Designing a minibinder against PatD

An arginine on a loop between two helices stands out in this otherwise largely helical site. It belongs to the target, the heterocyst frequency control protein PatD from Cyanophyceae. All structures and binding effects described here are predicted by computation, not measured in a laboratory.

Target sequence: MIQDYGALIDDLQKQLETLQISITPQSDPASEIVKEWRRSLDEIQKFFQSKIINTNLEITPQNLSLQVEIDKQLKMLNVDLSMLQTSRSQATWQKRHQQACDRFTLLNRYVQMH

Starting binder, 71 residues: NEEKDFELYIQILQLLAELIEVKEKSKEKNSVEGYEKESKILDELLEFFDENGVSDEEEEAIFKIVIKIII

Modelled complex:
Amino acid sequence: MIQDYGALIDDLQKQLETLQISITPQSDPASEIVKEWRRSLDEIQKFFQSKIINTNLEITPQNLSLQVEIDKQLKMLNVDLSMLQTSRSQATWQKRHQQACDRFTLLNRYVQMH
Amino acid sequence: NEEKDFELYIQILQLLAELIEVKEKSKEKNSVEGYEKESKILDELLEFFDENGVSDEEEEAIFKIVIKIII
Repeated sequence: MIQDYGALIDDLQKQLETLQISITPQSDPASEIVKEWRRSLDEIQKFFQSKIINTNLEITPQNLSLQVEIDKQLKMLNVDLSMLQTSRSQATWQKRHQQACDRFTLLNRYVQMH
Repeated sequence: NEEKDFELYIQILQLLAELIEVKEKSKEKNSVEGYEKESKILDELLEFFDENGVSDEEEEAIFKIVIKIII
């Protein structure tokens, strides 16, 4: 079985897209739904840290820089979803939801630049 | 009351101090363990906010500090 860096990045992209599709159409779900989103992000972060950051494959300097940016955005997305979970009004929820959606746009951009 | 408010601020400060310690221990290398500890502290903050009815504005101020610590 062959693991290469491009395949790892494709897997990350698929996981991010699956989560993004779950989140984007929602307009004020129950807190339990947001907790499920956070658990999915936890799995994405574990995959990223264990497989991509700690890869033994040769990585270009550009791809290392992209990894640093993706790491920051995944941590910020974790905060975005935490803020969504505690939102007490629809207006606050909508604002925080848009921030999470914008985060996915940045994440997708950095992943696609690989 | 003021005693409850003071106790709430102390608990927040303790959680933020724990987050700083996790960040300091993980600065050698990003890791699953560091992420899991950060995420657990976020869960404790969320429980705290729910239990004490912290306002959305106060939450945002605290989460801005959290971002500065973890990135």

That arginine is the target's Arg88. The starting binder meets the site mainly through its second and third helices. Each candidate carries several binder mutations and is compared with the baseline, the best design so far.

The first candidate combines V32I and E59F, and the modelled interface deteriorates sharply. Binder Ile32 still rests on the target's Lys46. Binder Phe59 merely touches the target's Thr86, where glutamate made a hydrogen bond and also bridged to Arg88 and Arg96. A bulky, nonpolar ring may suit these charged surroundings poorly.

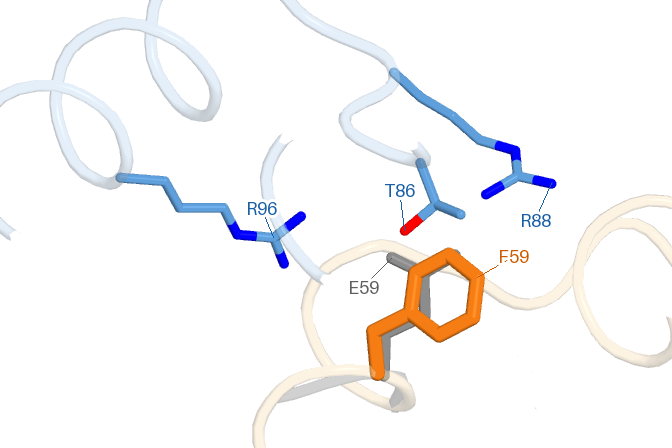
E59F near the target's Thr86, Arg88 and Arg96, with the old side chain gray, the new one orange and target residues blue. These views use one predicted model apiece and draw its polar contacts as dashes; the description keeps to bonds found in a majority of the models.

With S31E and E60S, the candidate is expected to be a weaker binder. Binder position 31 loses its backbone hydrogen bond to the target's Gln49. Binder Ser60 hydrogen-bonds to the target's Arg96 but gives up packing on Met83 and salt bridges to Lys95 and Arg96, so the missing charge may matter.

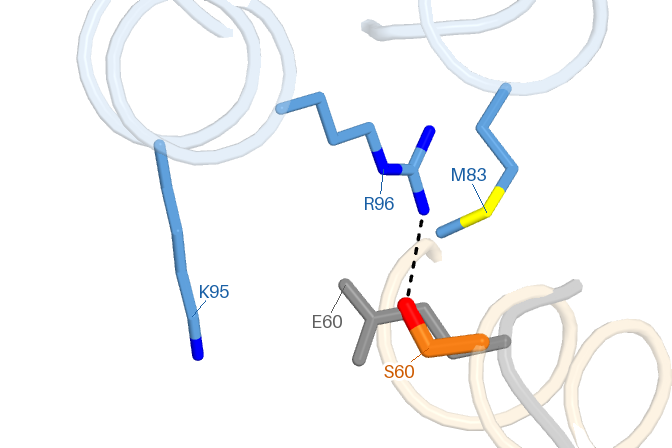
E60S with the target's Met83, Lys95 and Arg96.

N30D and I67L leave the modelled interface about level, and the baseline stays. Binder Asp30 replaces a hydrogen bond to the target's Asp71 with a nearby like charge. Binder Leu67 keeps the target's Val79 and adds Met76, perhaps offsetting that cost.

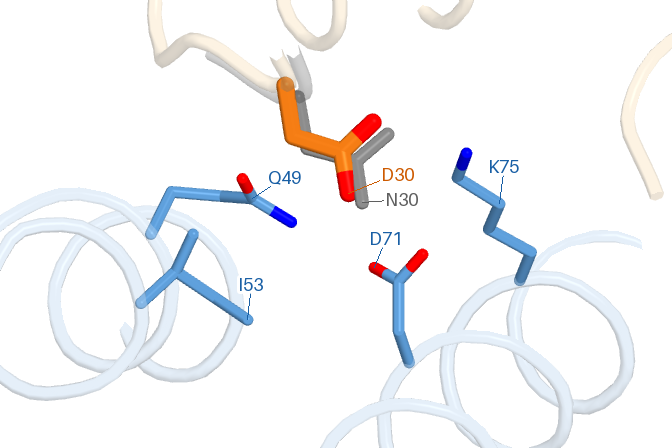
N30D among the target's Gln49, Ile53, Asp71 and Lys75.

Y35Q, D43Y, D56S and F63Y together give what is expected to be a much weaker binder. The pose shifts. Binder Asp56 had hydrogen-bonded to the target's Thr92 and Arg88 backbone; Ser56 only grazes Asp71 and Lys75, while binder Gln35 moves to the loop. Binder Tyr43 loses the salt bridge to the target's Arg38, and binder Tyr63 slides toward Lys75 and Met76. No single mutation can be blamed.

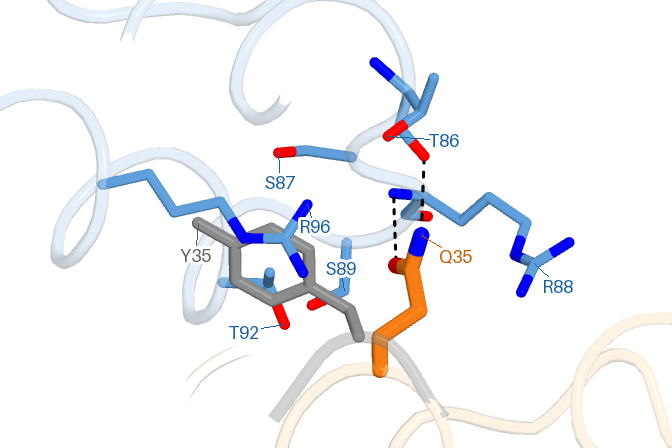
Y35Q near the target's Thr86, Arg88 and Arg96, with the old binder laid onto the new pose.

After E36W and D56Q, the modelled interface deteriorates greatly. The binder sits differently, and neither new residue holds a steady contact. Binder Glu36 had paired with the target's Lys46, and binder Asp56, a short acid suited to accepting hydrogen bonds, may have been fixing the pose at the loop.

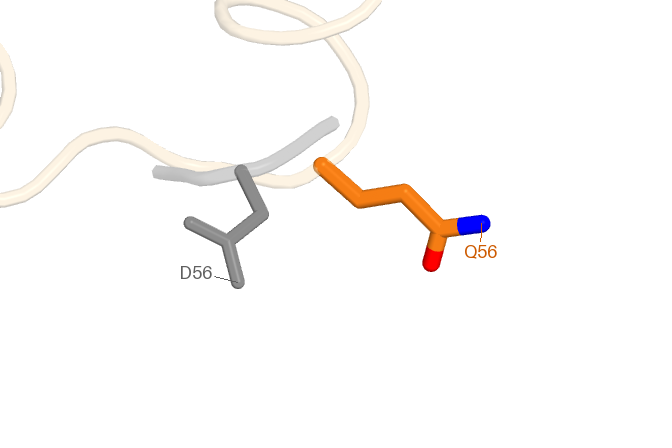
D56Q, with the old binder laid onto the new pose and no target residue close enough to draw.

The candidate with I70Q and I71W is expected to be a far weaker binder. Binder Gln70 only brushes the target's Lys75, against which isoleucine lay, while binder Trp71 still meets the target's Met76. Lost nonpolar packing may contribute, but these small contact changes hardly explain so large a drop.

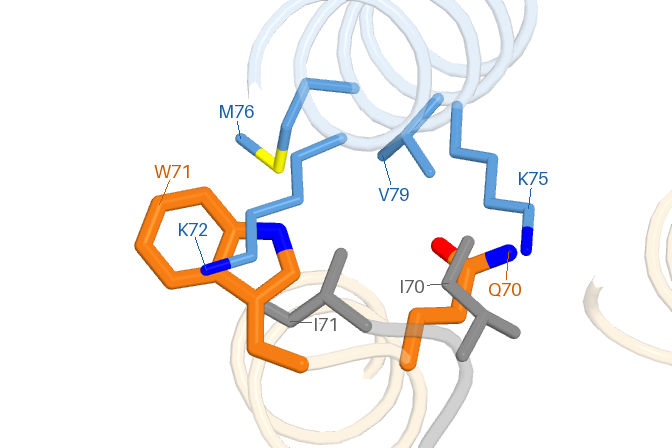
I71W and I70Q beside the target's Lys72, Lys75, Met76 and Val79.

Next come N30D, D56N, E59I and I70K, and the modelled interface deteriorates severely. The binder cannot be placed reliably, so its new contacts are unknown. Plausibly, it suffers from losing acids near the target's Arg88 and Arg96 while bringing a lysine toward the target's Lys75.

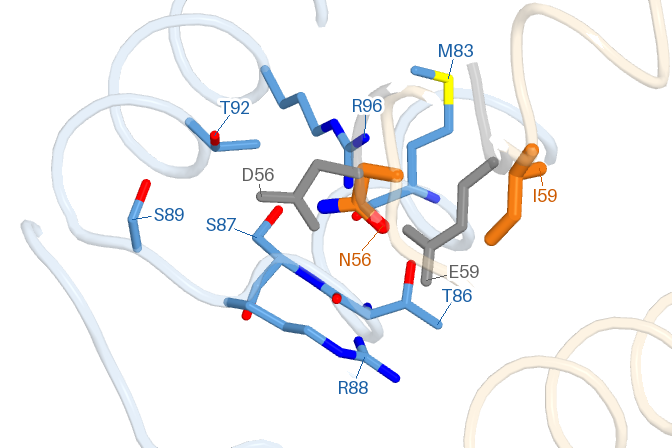
D56N and E59I, laid onto the earlier design's pose, near the target's Thr86, Arg88 and Arg96.

With L46V and E60D, the modelled interface improves. Binder Val46 keeps the target's Ser82 and Thr86 and adds Gln85. Binder Asp60 leaves the target's Met83 but preserves the salt bridges to Lys95 and Arg96. Shorter side chains may let the helices settle closer, as binder Phe49 now reaches the target's Thr86. Both mutations enter the baseline.

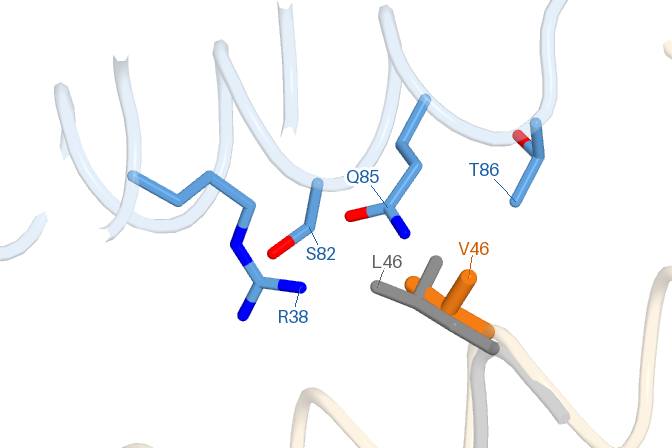
L46V with the target's Arg38, Ser82, Gln85 and Thr86.

Y9A and D50N yield a candidate expected to be a stronger binder. Binder position 9 has no steady target contact before or after. Binder Asn50 trades aspartate's salt bridge with the target's Arg88 for a hydrogen bond to the Gln85 backbone and packing on Thr86. An amide can donate to a backbone carbonyl, which may help, though Ala9 could also act indirectly. Both are carried forward.

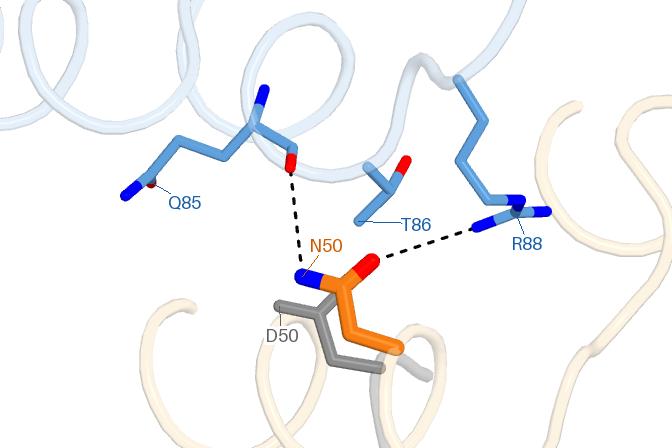
D50N beside the target's Gln85, Thr86 and Arg88.

G34A, Y35D, E36K and E59S arrive together, and the modelled interface improves. Binder Asp35 gives up tyrosine's contacts with the target's Asp42, Gln45 and Asn78 for a salt bridge to Lys75, despite the nearby Asp71. Binder Lys36 loses the bridge to the target's Lys46, and binder Ala34 makes no steady contact. Binder Ser59 hydrogen-bonds to the target's Arg96, so glutamate's bridges there prove dispensable in this combination. Credit cannot be divided, and all four join the baseline.

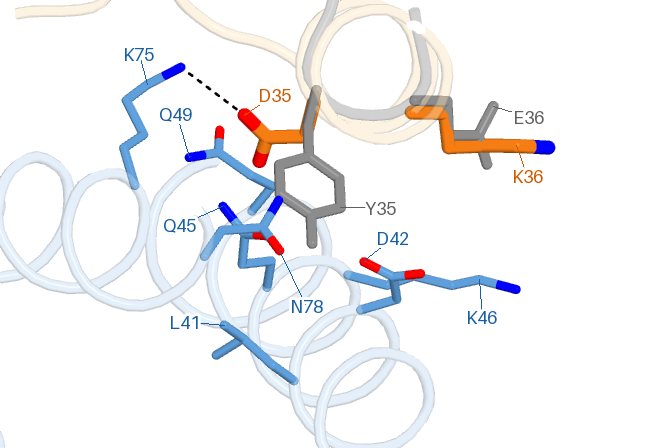
Y35D and E36K near the target's Asp42, Gln45, Lys46, Lys75 and Asn78.

For S31D, D43N, F49L and I67R, the modelled interface is essentially unchanged. Binder Asp31 still skims the target's Gln49, Asn43 swaps a salt bridge with the target's Arg38 for a hydrogen bond, and Leu49 stays on the target's Thr86. Binder Arg67 gains a bridge to the target's Asp80 but approaches Arg103, effects that may cancel. The baseline is kept.

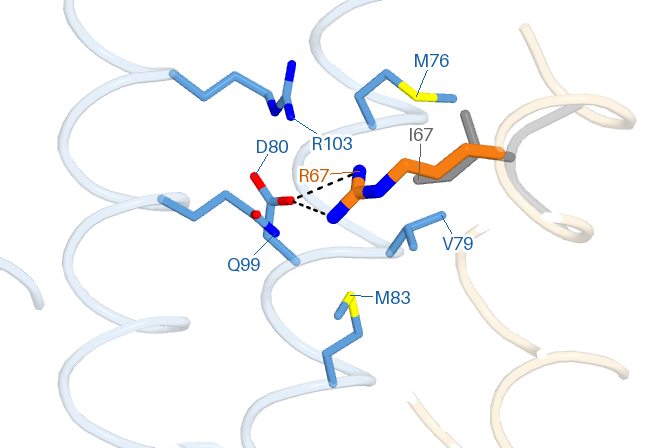
I67R with the target's Met76, Val79, Asp80 and Arg103.

A candidate carrying V32N, S39R, N50K and S59D is expected to be a much weaker binder. No dependable placement emerges. In the baseline, binder Ser39 hydrogen-bonds to the target's Arg38, Asp42 and Asn78, and a long arginine may not fit there. The other mutations also alter contacting residues, leaving the cause open.

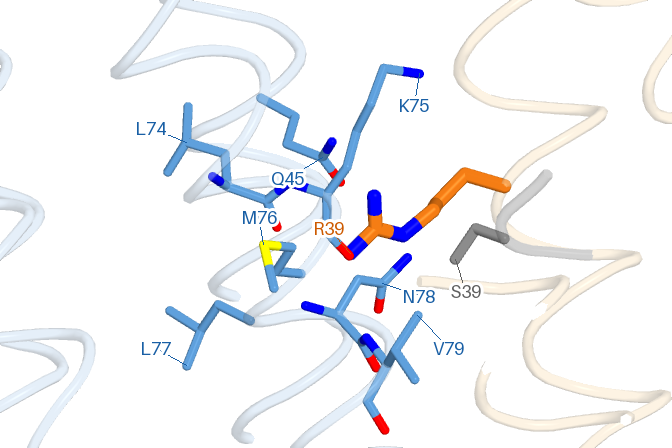
S39R, laid onto the earlier design's pose, near the target's Gln45, Lys75, Asn78 and Val79.

Under N30D, L42M, F49R and I71G, the modelled interface deteriorates markedly. In a different pose, binder Asp30 loses its partners and binder Met42 moves from the target's Asn78 and Val79 to Val79 and Met83. Binder Arg49 leaves the target's Thr86, and binder Gly71 leaves the target's Met76. Removing nonpolar side chains may loosen the original seating.

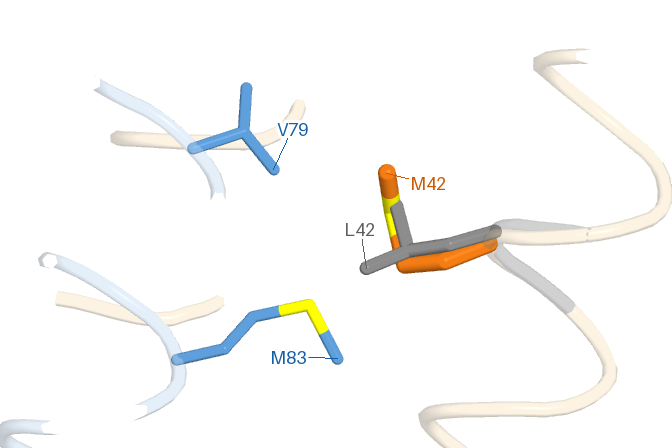
L42M with the target's Val79 and Met83, the old binder laid onto the new pose.

V46T and D56T produce what is expected to be a far weaker binder. The pose changes, carrying binder Thr46 from the target's Ser82, Gln85 and Thr86 to Met76, and binder Thr56 from the loop to the target's Lys75. Threonine resembles valine in shape, which casts suspicion on the loss of Asp56, although added polarity at 46 could matter too.

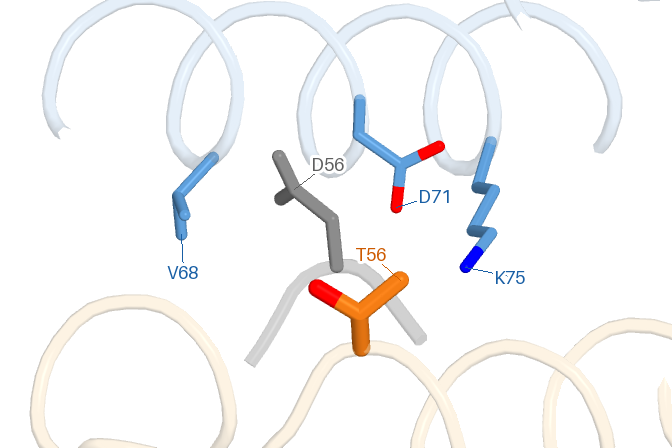
D56T near the target's Val68, Asp71 and Lys75, the old binder laid onto the new pose.

With K4Q and K25A, the modelled interface holds roughly steady, and the baseline stands. Both positions lie in the binder's first helix without steady target contact. Binder Lys29 loses its hydrogen bond to the target's Asn54, apparently at little cost.

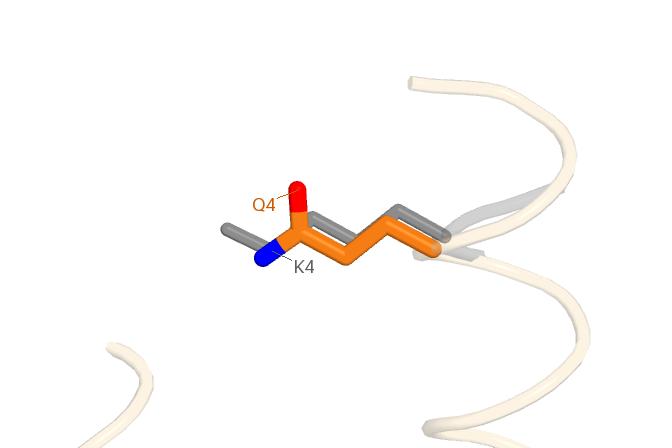
K4Q, with no target residue close enough to draw.

The modelled interface deteriorates drastically with E38Q, F49V, D56G and F63W. The binder's position becomes too uncertain to read contacts. In the baseline, binder Glu38 pairs with the target's Lys75, Phe49 covers the target's Thr86, Asp56 grips the loop, and Phe63 spans the target's Val79, Ser82, Met83 and Thr86. Disturbing these together probably removes too much support.

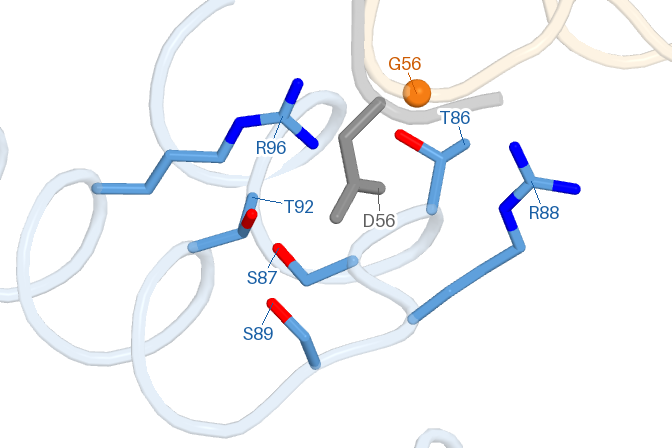
D56G beside the target's Thr86, Ser87, Arg88, Ser89, Thr92 and Arg96.

I10K and E51D give a candidate expected to bind about as well as the baseline, which is retained. Neither binder position steadily touches the target before or after, consistent with the small effect.

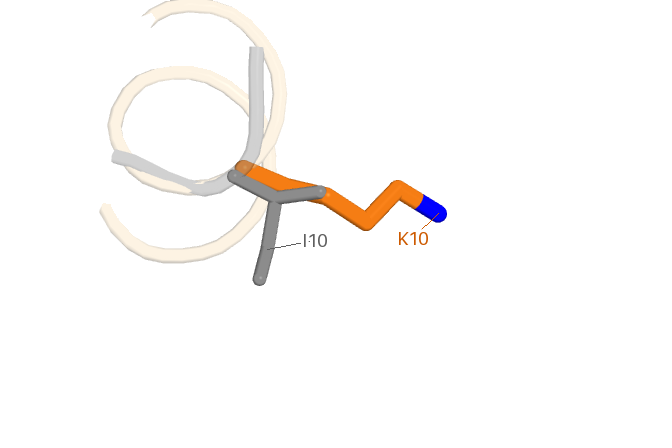
I10K, with no target residue near enough to be shown.

With D35S and F49Y, the candidate is expected to be a weaker binder. Binder Tyr49 still lies on the target's Thr86, but binder Ser35 loses the salt bridge to the target's Lys75, and binder Asn30 lets go of the target's Gln49 and Asp71. The acid at 35 may therefore help, though the tyrosine's effect is not separated.

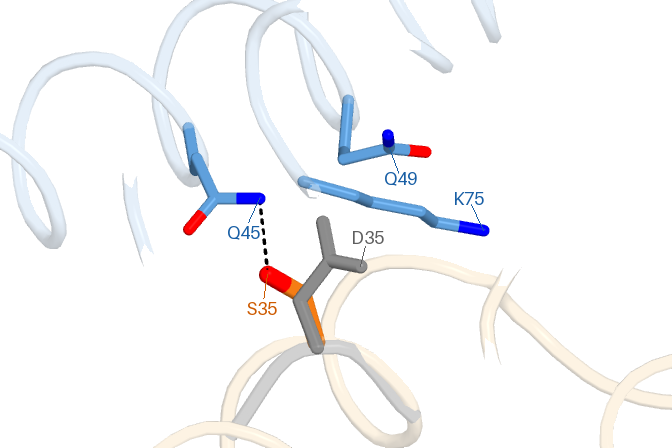
D35S with the target's Gln45, Gln49 and Lys75.

The best design overall carries Y9A, G34A, Y35D, E36K, L46V, D50N, E59S and E60D. Its interface is confidently predicted, and it is expected to be a much stronger binder than the start.

Final binder: NEEKDFELAIQILQLLAELIEVKEKSKEKNSVEADKKESKILDELVEFFNENGVSDEESDAIFKIVIKIII

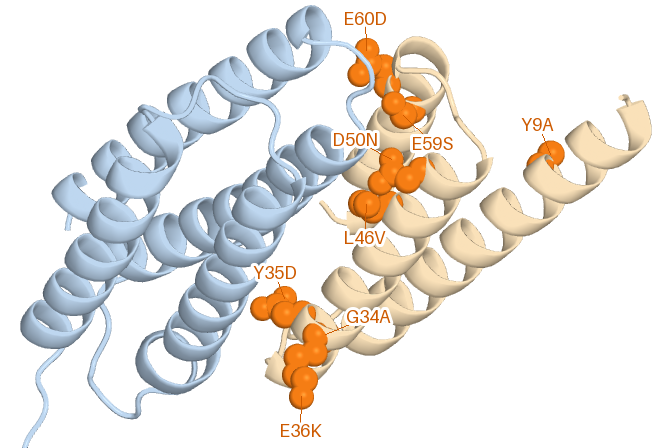
The final complex, with the target pale blue, the binder pale orange and side chains that differ from the start as orange spheres.

Against PatD, the predictions favor a nonpolar middle flanked by polar contacts. Binder Leu42, Val46, Phe49, Phe63 and Ile67 cover the target helix from Asn78 to Thr86, with Ile70 and Ile71 against the target's Lys75 and Met76. Leucine at 49 and leucine or arginine at 67 appear tolerable.

At the target's Arg88 loop, the predictions favor keeping binder Asp56: every candidate replacing it fares far worse, though always alongside other mutations. They also favor a binder amide at 50 for the target's Gln85 backbone, and a small polar residue at 59 with an acid at 60 for the target's Arg96. Elsewhere, binder acids at 35 and 38 meet the target's Lys75, while Ser39 and Asp43 engage the target's Arg38. The modelled results argue against bulky nonpolar residues at binder position 59, a large side chain at 39, and stripping nonpolar packing from 70 and 71, although each warning rests on combined mutations.